A nanobody against a DinB family protein

The target, a DinB family protein from a Saprospiraceae bacterium: MSIQSNLTITIQNRKAFKKILDSLSIEQINKIPQGFNNNIIWNAAHVLSIQQMLTYALGNLPFTLPKDQILEFNMGTRPQKEYVDEFIDQIKSQFFSTHDQLVQDISENKFETFNPFMTAIKVEVINIETAIAFNQYHEALHMGYMLNIRRFL

The starting nanobody: QVQLVESGGGSVQPGGSLRLSCVVSGYINAFGLIGWFRQVPGKGLEWVSGIIPLIDATYYADSVKGRFTISQDNAKNTVYLQMNSLKPEDTAMYYCAAALWGLDDSFTPDYWGKGTQVTVSS

Folding the sequences together gives this model.
């Protein structure tokens, strides 16, 4: 699957994330349902954090999001507070701005070096192409988590 | 095969300090998270601290914040846990653990060390 095909699927999945956020109240977005470890907003922000890690961090480039935001929603974290509308609007906007910036940086060949990385499912990420492919998988996984959480809101 | 080897455990009086080391066979930046868990006799396994080696980002359990510091030396593929102001309740078997990036939102280690004992008593 080409880089372009993976990026196309990812942006469509991010449009779906935005639709979910648009369809829920702020109370629902912040709710951690019984039996869950996180909520809608955490999953939405988490896909942004991991996209940055899989591409810019492994590619030895500066993040295109605030480092504190990336760390707050990274692997192994949980929601730290109740998030306000301004933050939710920020996440919605970042879905598109981070995608557009990544597409541009790929087209400009900015990913000259890459740190190899073994994922939990035994897929090795060794360059931007494999990073984009794994990121598409990972963002789709979190779409599934969000859809499941929504059933209990 | 990935191996995690802990060292630096021992006995110390309350208020003392110890530094644990975890030597990782292989490429330390290949892990999404490396950290420490501890097992107190009669209690469950407790997460203590973690580090994301690639970006040098650190995390701590509330019970150890301000007293413990996690760090790394990438050239030596080693993660350290500096434990200061030790208390009797810190007595436990300390395990180094590492997680690959993956499938869920929690620190679920894929690899474990064999542990090093820390004993804090007068």
């Amino acid at each position: 699957m080409s880089i372009q095909s993976n990026l196309t699927i990812t942006i469509q999945n991010r449009k779906a994330f935005k639709k979910i956020l648009d369809s829920l109240s702020i109370e629902q977005i912040n709710k951690i349902p019984q039996g869950f470890n996180n909520n809608i907003i955490w999953n939405a922000a988490h896909v942004l954090s991991i996209q940055q890690m899989l591409t810019y961090a492994l590619g030895n480039l500066p993040f295109t999001l605030p480092k504190d935001q990336i760390l707050e929603f990274n692997m192994g974290t949980r929601p730290q507070k109740e998030y306000v509308d301004e933050f939710i609007d920020q996440i919605k906007s970042q879905f598109f701005s981070t995608h557009d910036q990544l597409v541009q940086d790929i087209s400009e060949n900015k990913f000259e070096t890459f740190n190899p990385f073994m994922t939990a499912i035994k897929v090795e990420v060794i360059n931007i192409e494999t990073a984009i492919a794994f990121n598409q998988y990972h963002e789709a996984l979190h779409m599934g988590y969000m859809l499941n959480i929504r059933r209990f809101l | 095969q990935v191996q995690l080897v802990e060292s630096g455990g021992g006995s110390v009086q309350p208020g003392g300090s110890l530094r644990l080391s975890c030597v990782v066979s292989g490429y330390i930046n290949a892990f999404g998270l490396i950290g420490w868990f501890r097992q107190v006799p009669g209690k469950g396994l407790e997460w203590v601290s973690g580090i994301i080696p690639l970006i040098d980002a650190t995390y701590y359990a509330d019970s150890v914040k301000g007293r413990f510091t996690i760090s790394q030396d990438n050239a030596k593929n080693t993660v350290y846990l500096q434990m200061n102001s030790l208390k009797p309740e810190d007595t436990a078997m300390y395990y180094c653990a590492a997680a690959l990036w993956g499938l869920d939102d929690s620190f679920t280690p894929d690899y474990w060390g064999k542990g090093t004992q820390v004993t804090v008593s007068s």

The site combines helices with adjoining loops and a short strand. The binder's CDR2 lies against target M53, A57, L58, F63 and L71, while CDR3 reaches target M75, the F117 to I121 stretch, and Y145.

All structures are modelled, and every effect on binding is a computational judgement of the modelled interface, not a measurement. Numbering is sequential along each chain, without an antibody scheme. Mutations are always the binder's, and each variant is compared with its parent, the best design so far.

1. What do G102A, L103H and D104T do in CDR3? L103 packs against target I121 and Y137 and hydrogen-bonds through its backbone to Y145, while G102 and D104 only graze the target. Predicted binding is about the same, and the starting design stays the parent. The variant's pose is too uncertain to explain why.

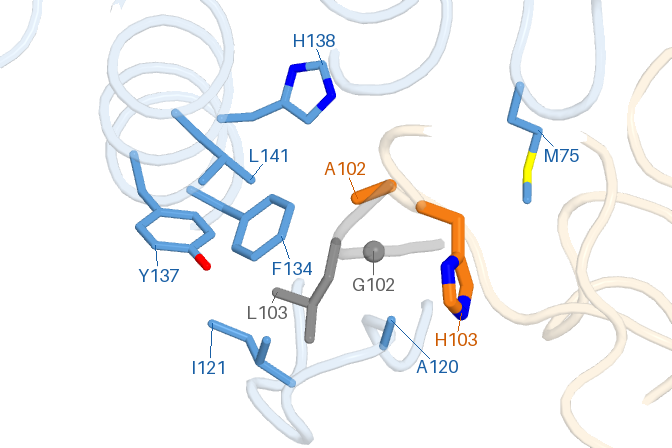
L103H and G102A with target A120, I121, Y137 and H138; in close-ups, old side chains are gray, new ones orange and target residues blue. Only one of the repeated predictions is pictured each time, with dashes for its possible hydrogen bonds; a bond that most other predictions lack is treated as absent in the text.

2. How do L54S, G102L and F107L fare? Binder L54 rests on target A57 and L58; G102 and F107 make glancing contact. Predicted binding is weaker, so the parent stays. No reliable pose emerges, but serine may cover that nonpolar patch poorly.

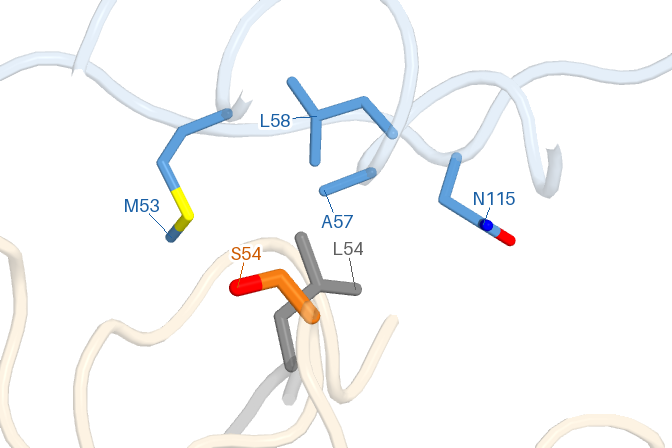
L54S with target M53, A57 and L58.

3. What about L54E, Y59L and G102V? Besides binder L54 and G102, this changes Y59, which hydrogen-bonds to the backbone of target L71. The variant is predicted to bind more weakly and is dropped. Its pose is unresolved, though a charge against nonpolar side chains is a plausible cost.

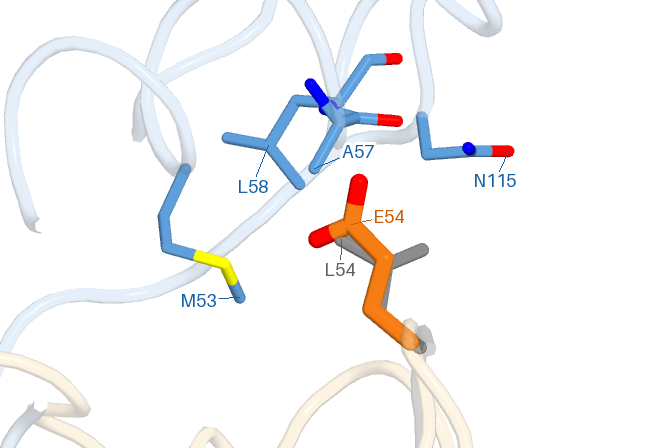
L54E, laid onto the parent's pose, with target M53, A57 and L58.

4. Do L33I and D104F matter? L33 brushes target M75, and D104 brushes target Y145. Predicted binding holds roughly level, and the parent is kept. The model cannot place the variant reliably, but perhaps such light contacts leave little to lose.

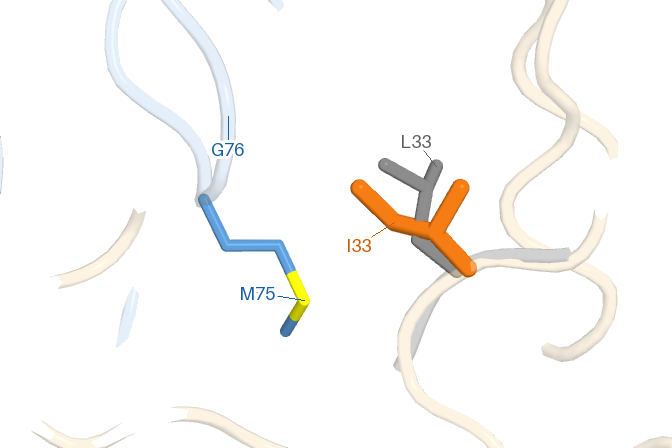
L33I with target M75 and G76.

5. What follows from F31L, T58K and S106G? F31 skims target F117, S106 skims target G76, and T58 has no steady partner. Predicted binding is stronger, making this the new parent. The new residues touch much the same places, and binder W101 loses its packing on target I50, so the contacts do not explain the gain.

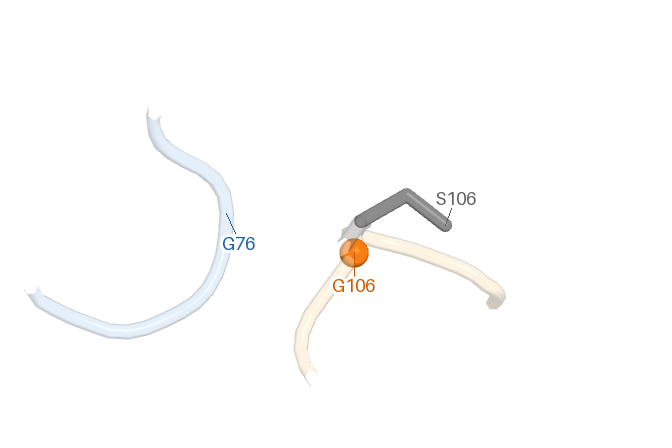
S106G with target G76.

6. How does the new parent take G32L and L54G? G32 lies lightly against target M75 and F117, and binder L54 still covers target A57 and L58. Predicted binding weakens, and both are discarded. With no dependable pose, lost packing at 54 and crowding at 32 both remain possible.

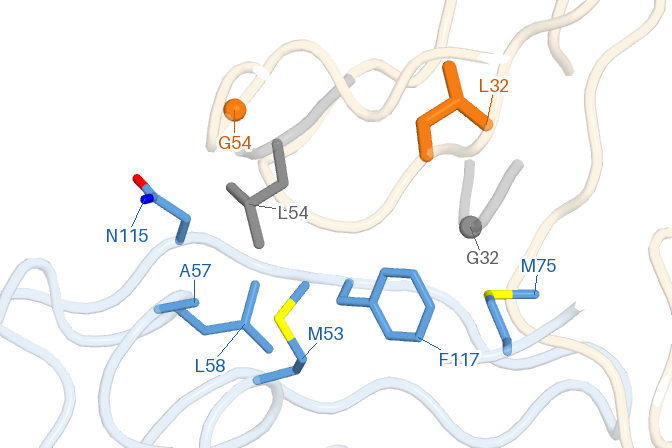
L54G and G32L with target A57, L58, M75 and F117.

7. What happens with L33H, Y59R and L100K? L33 packs on target M75, and L100 on target T119 and A120. Y59 bonds to target L71 and leans on T77. Predicted binding is far weaker, so the parent stands. The pose is uncertain, but polar or charged groups probably suit the leucines' surroundings poorly.

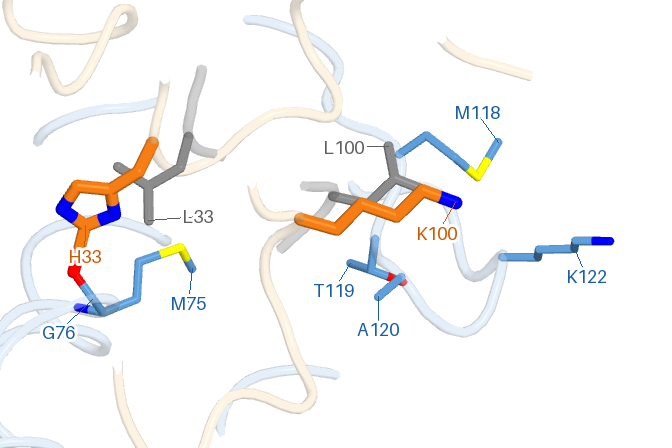
L100K and L33H with target M75, T119 and A120.

8. Where do D105Q and F107Y lead? D105 lies against target W42, and F107 just reaches target G76. The pair strengthens predicted binding and is carried forward. Neither new residue has a steady contact. Binder Y59 gains packing on target L71, while binder L54 and L100 lose target A57 and T119, respectively. Removing a charge beside tryptophan may help, but neither mutation is tested alone.

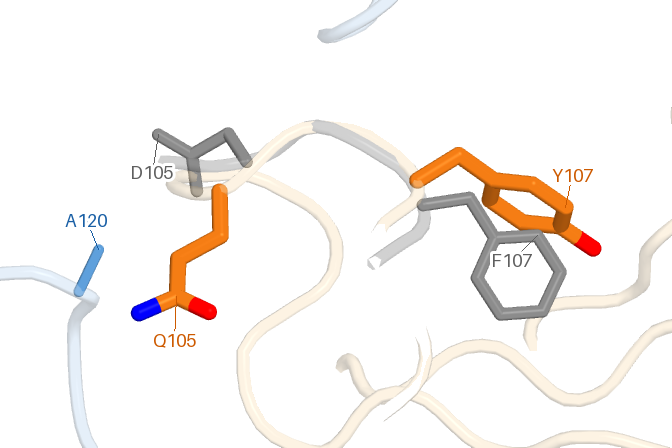
D105Q and F107Y, with the old binder laid onto the new pose and target A120 drawn.

9. What is the effect of N29K and A57L? N29 packs on target F117 and M118 and hydrogen-bonds to the M118 backbone. Binder A57 sits against target L71. Predicted binding falls sharply, and the variant is set aside. No trustworthy pose remains; lysine may fail to reproduce the bond, or leucine may be too large.

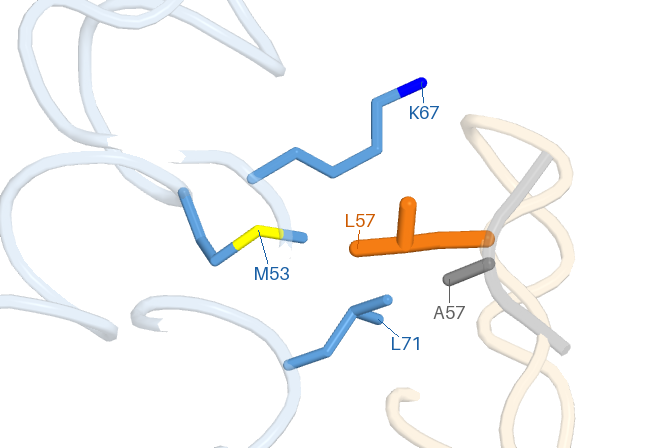
A57L with target M53, K67 and L71.

10. How do I52L, Y59M and G106T turn out? I52 grazes target N74, and G106 has no steady partner. Y59 packs on target L71 and hydrogen-bonds to its backbone and to N74. Much weaker binding is predicted, leaving the parent in place. Methionine cannot make tyrosine's hydroxyl bonds, but without a settled pose the cause is open.

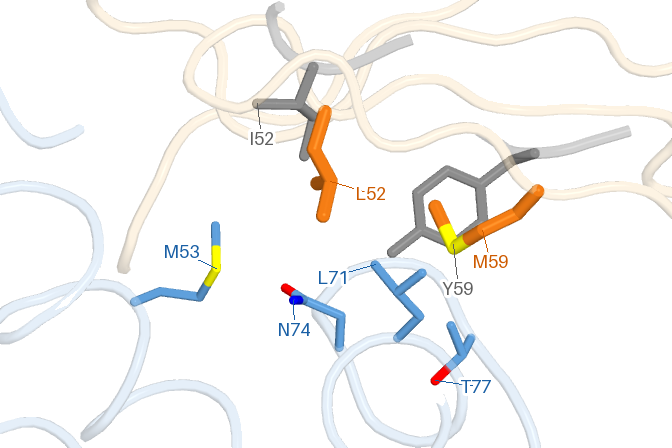
Y59M and I52L with target L71, N74 and T77.

11. And I52L with G102L and P109V? I52 and G102 lightly touch target N74 and M75, respectively, while P109 makes no steady contact. Predicted binding is weaker, so none is kept. L102 packs on target A120, and binder W101 and Y107 gain packing, but Y59 loses its hold on target L71. Added packing evidently guarantees nothing.

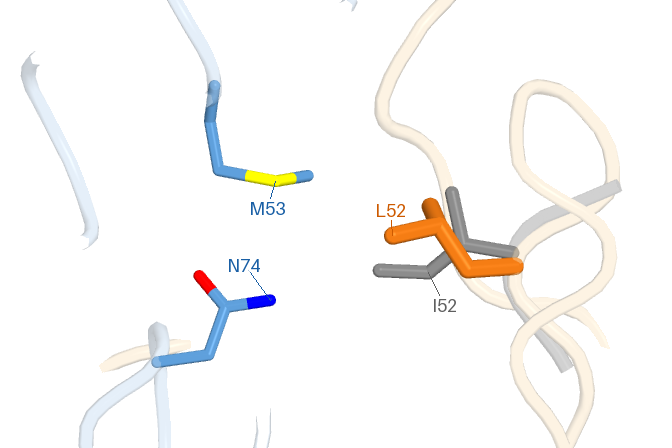
I52L with target M53 and N74.

12. What comes of N29D, I34R and W101L? N29 holds target F117 and M118, I34 has no steady contact, and W101 here only skims target M118 to A120. Predicted binding drops, and the parent is retained. L101 packs on target M75 and F117, while D29 keeps F117 but loses M118. Aspartate lacks asparagine's hydrogen-bond donor, which may account for part of the loss.

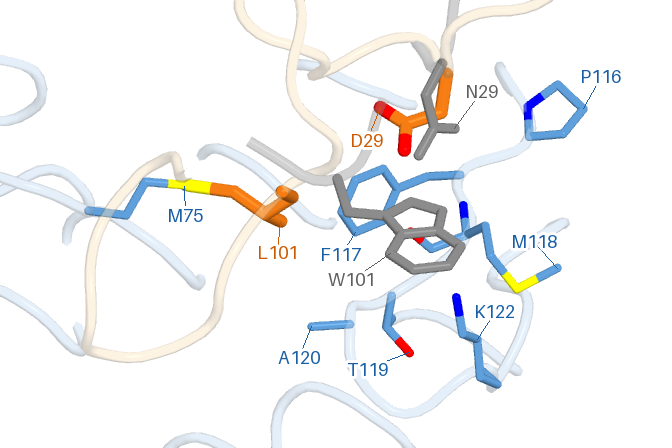
W101L and N29D with target M75, F117, M118 and A120.

13. What if G32S joins I52L and P109V? Of the old residues, only I52 touches the target, lightly at N74. Predicted binding is stronger, and this variant becomes the parent. L52 grazes target M53 and N74. Binder Y27 gains a hydrogen bond to the target P116 backbone and L100 packs on target F117, although Y59 lets go of target L71. Variant 11 shares two of these mutations, so the difference lies in having S32, keeping G102, or both.

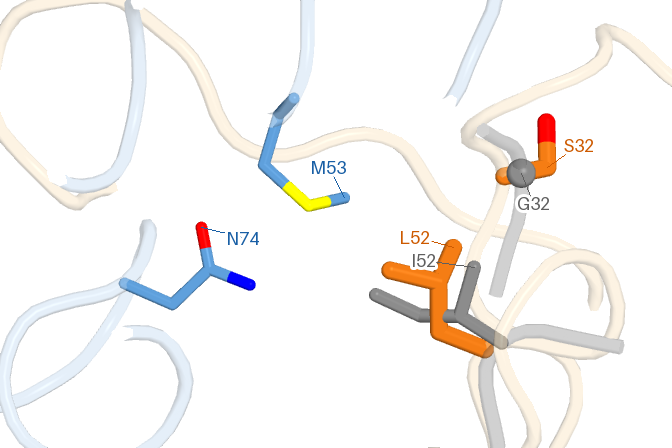
I52L and G32S with target M53 and N74.

14. How do A57T and Y59W compare? Binder A57 packs on target L71, and Y59 now only brushes target L71 and N74. This pair weakens predicted binding and is left behind. T57 hydrogen-bonds to target K67, and both new residues pack on L71. Binder L100 and L103 lose target F117 and I121, respectively, so local gains may come at CDR3's expense.

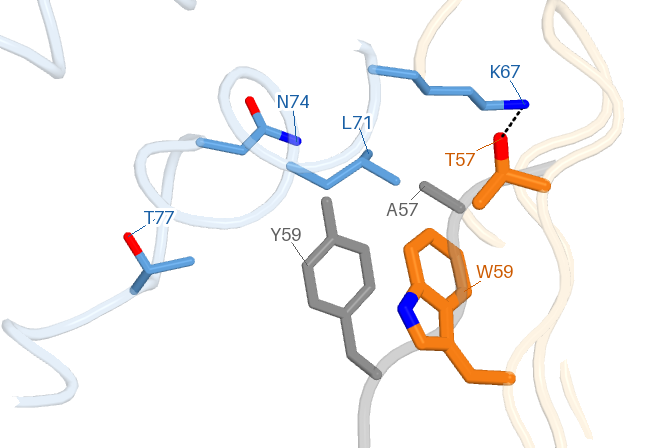
A57T and Y59W with target K67, L71 and N74.

15. What do I55W, W101M and L103S bring? I55 packs on target M53 and F63, W101 on target M75 and G76, and L103 on target I121, Y137 and L141. The prediction is far weaker binding, and the parent is unchanged. The pose is unresolved, but reshaping these hydrophobic contacts together probably spoils the fit.

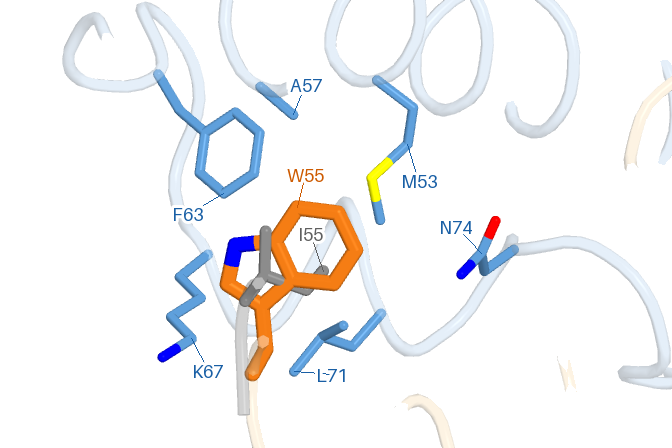
I55W with target M53, F63 and K67.

16. What about N29T, L54N and L103G? N29 bonds to the target M118 backbone, binder L54 covers target A57 and L58, and L103 lies on target I121, Y137 and L141. Predicted binding is much weaker, so these are dropped. The model finds no convincing pose; contacts in every CDR are probably disturbed at once.

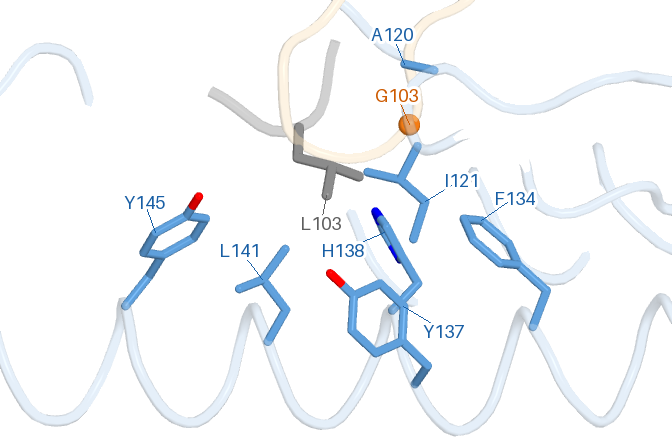
L103G, laid onto the parent's pose, with target I121, Y137 and L141.

17. What do Y59M and G106T do on this parent? Y59 only skims target L71 and N74, and G106 has no steady partner. Predicted binding strengthens, and both are kept. M59 makes no steady contact, and T106 grazes target M75 and G76. Binder L31 gains target M53, and W101 gains target I50 and L54, though other CDR3 contacts are lost. Variant 10 differs only in lacking G32S and P109V, so background matters; perhaps Y59 is easier to replace once its hydrogen bonds are gone.

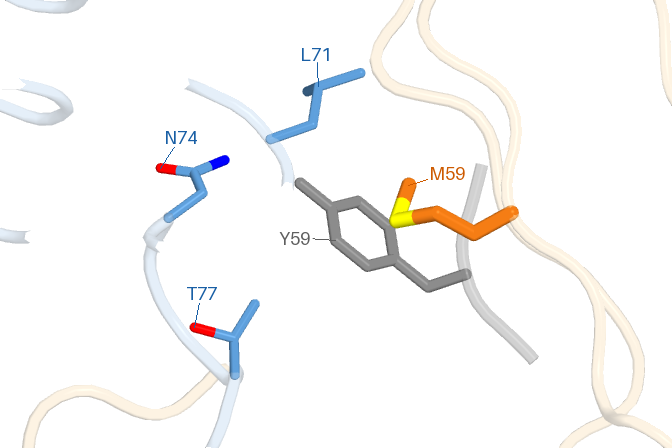
Y59M with target L71, N74 and T77.

Variant 17 is the best design overall, with a confidently modelled interface and predicted binding far stronger than the start's: QVQLVESGGGSVQPGGSLRLSCVVSGYINALSLIGWFRQVPGKGLEWVSGILPLIDAKMYADSVKGRFTISQDNAKNTVYLQMNSLKPEDTAMYYCAAALWGLDQTYTVDYWGKGTQVTVSS

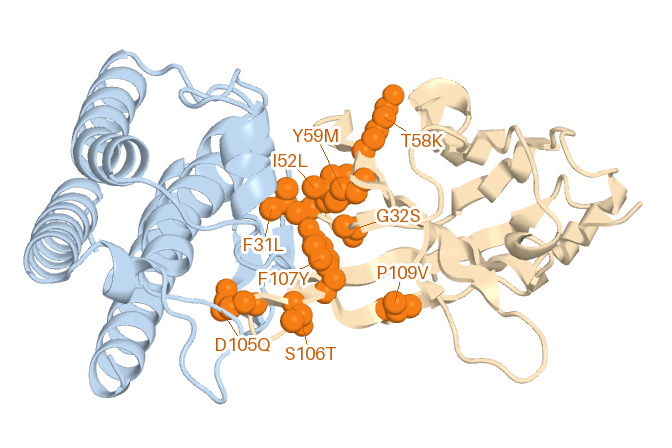
The final complex, with the target pale blue, the binder pale orange and side chains that differ from the start as orange spheres.

What does this target want? The predictions favor a hydrophobic core: binder L31, L54 and I55 across target M53, A57, L58 and F63, and binder W101 against target I50, L54, M75 and F117. At its edges, the small binder A57 meets target L71, L103 meets target A120, and Y107 meets target M75.

They also favor well-placed neutral polar groups. Binder Y27 and N29 hydrogen-bond to the backbone of target P116 and M118, and the backbone of binder I55 and D56 bonds to target K67. Binder Q105, initially without a steady partner, ends up hydrogen-bonding to target H46, H138 and H142.

Since mutations always come in groups, the cautions are inferences. The predictions favor keeping N29 and W101, and avoiding polar residues or glycine at binder 54, tiny residues at 103, and larger ones than alanine at 57 or 102. Position 59 depends on its background, so judge each mutation within the whole interface.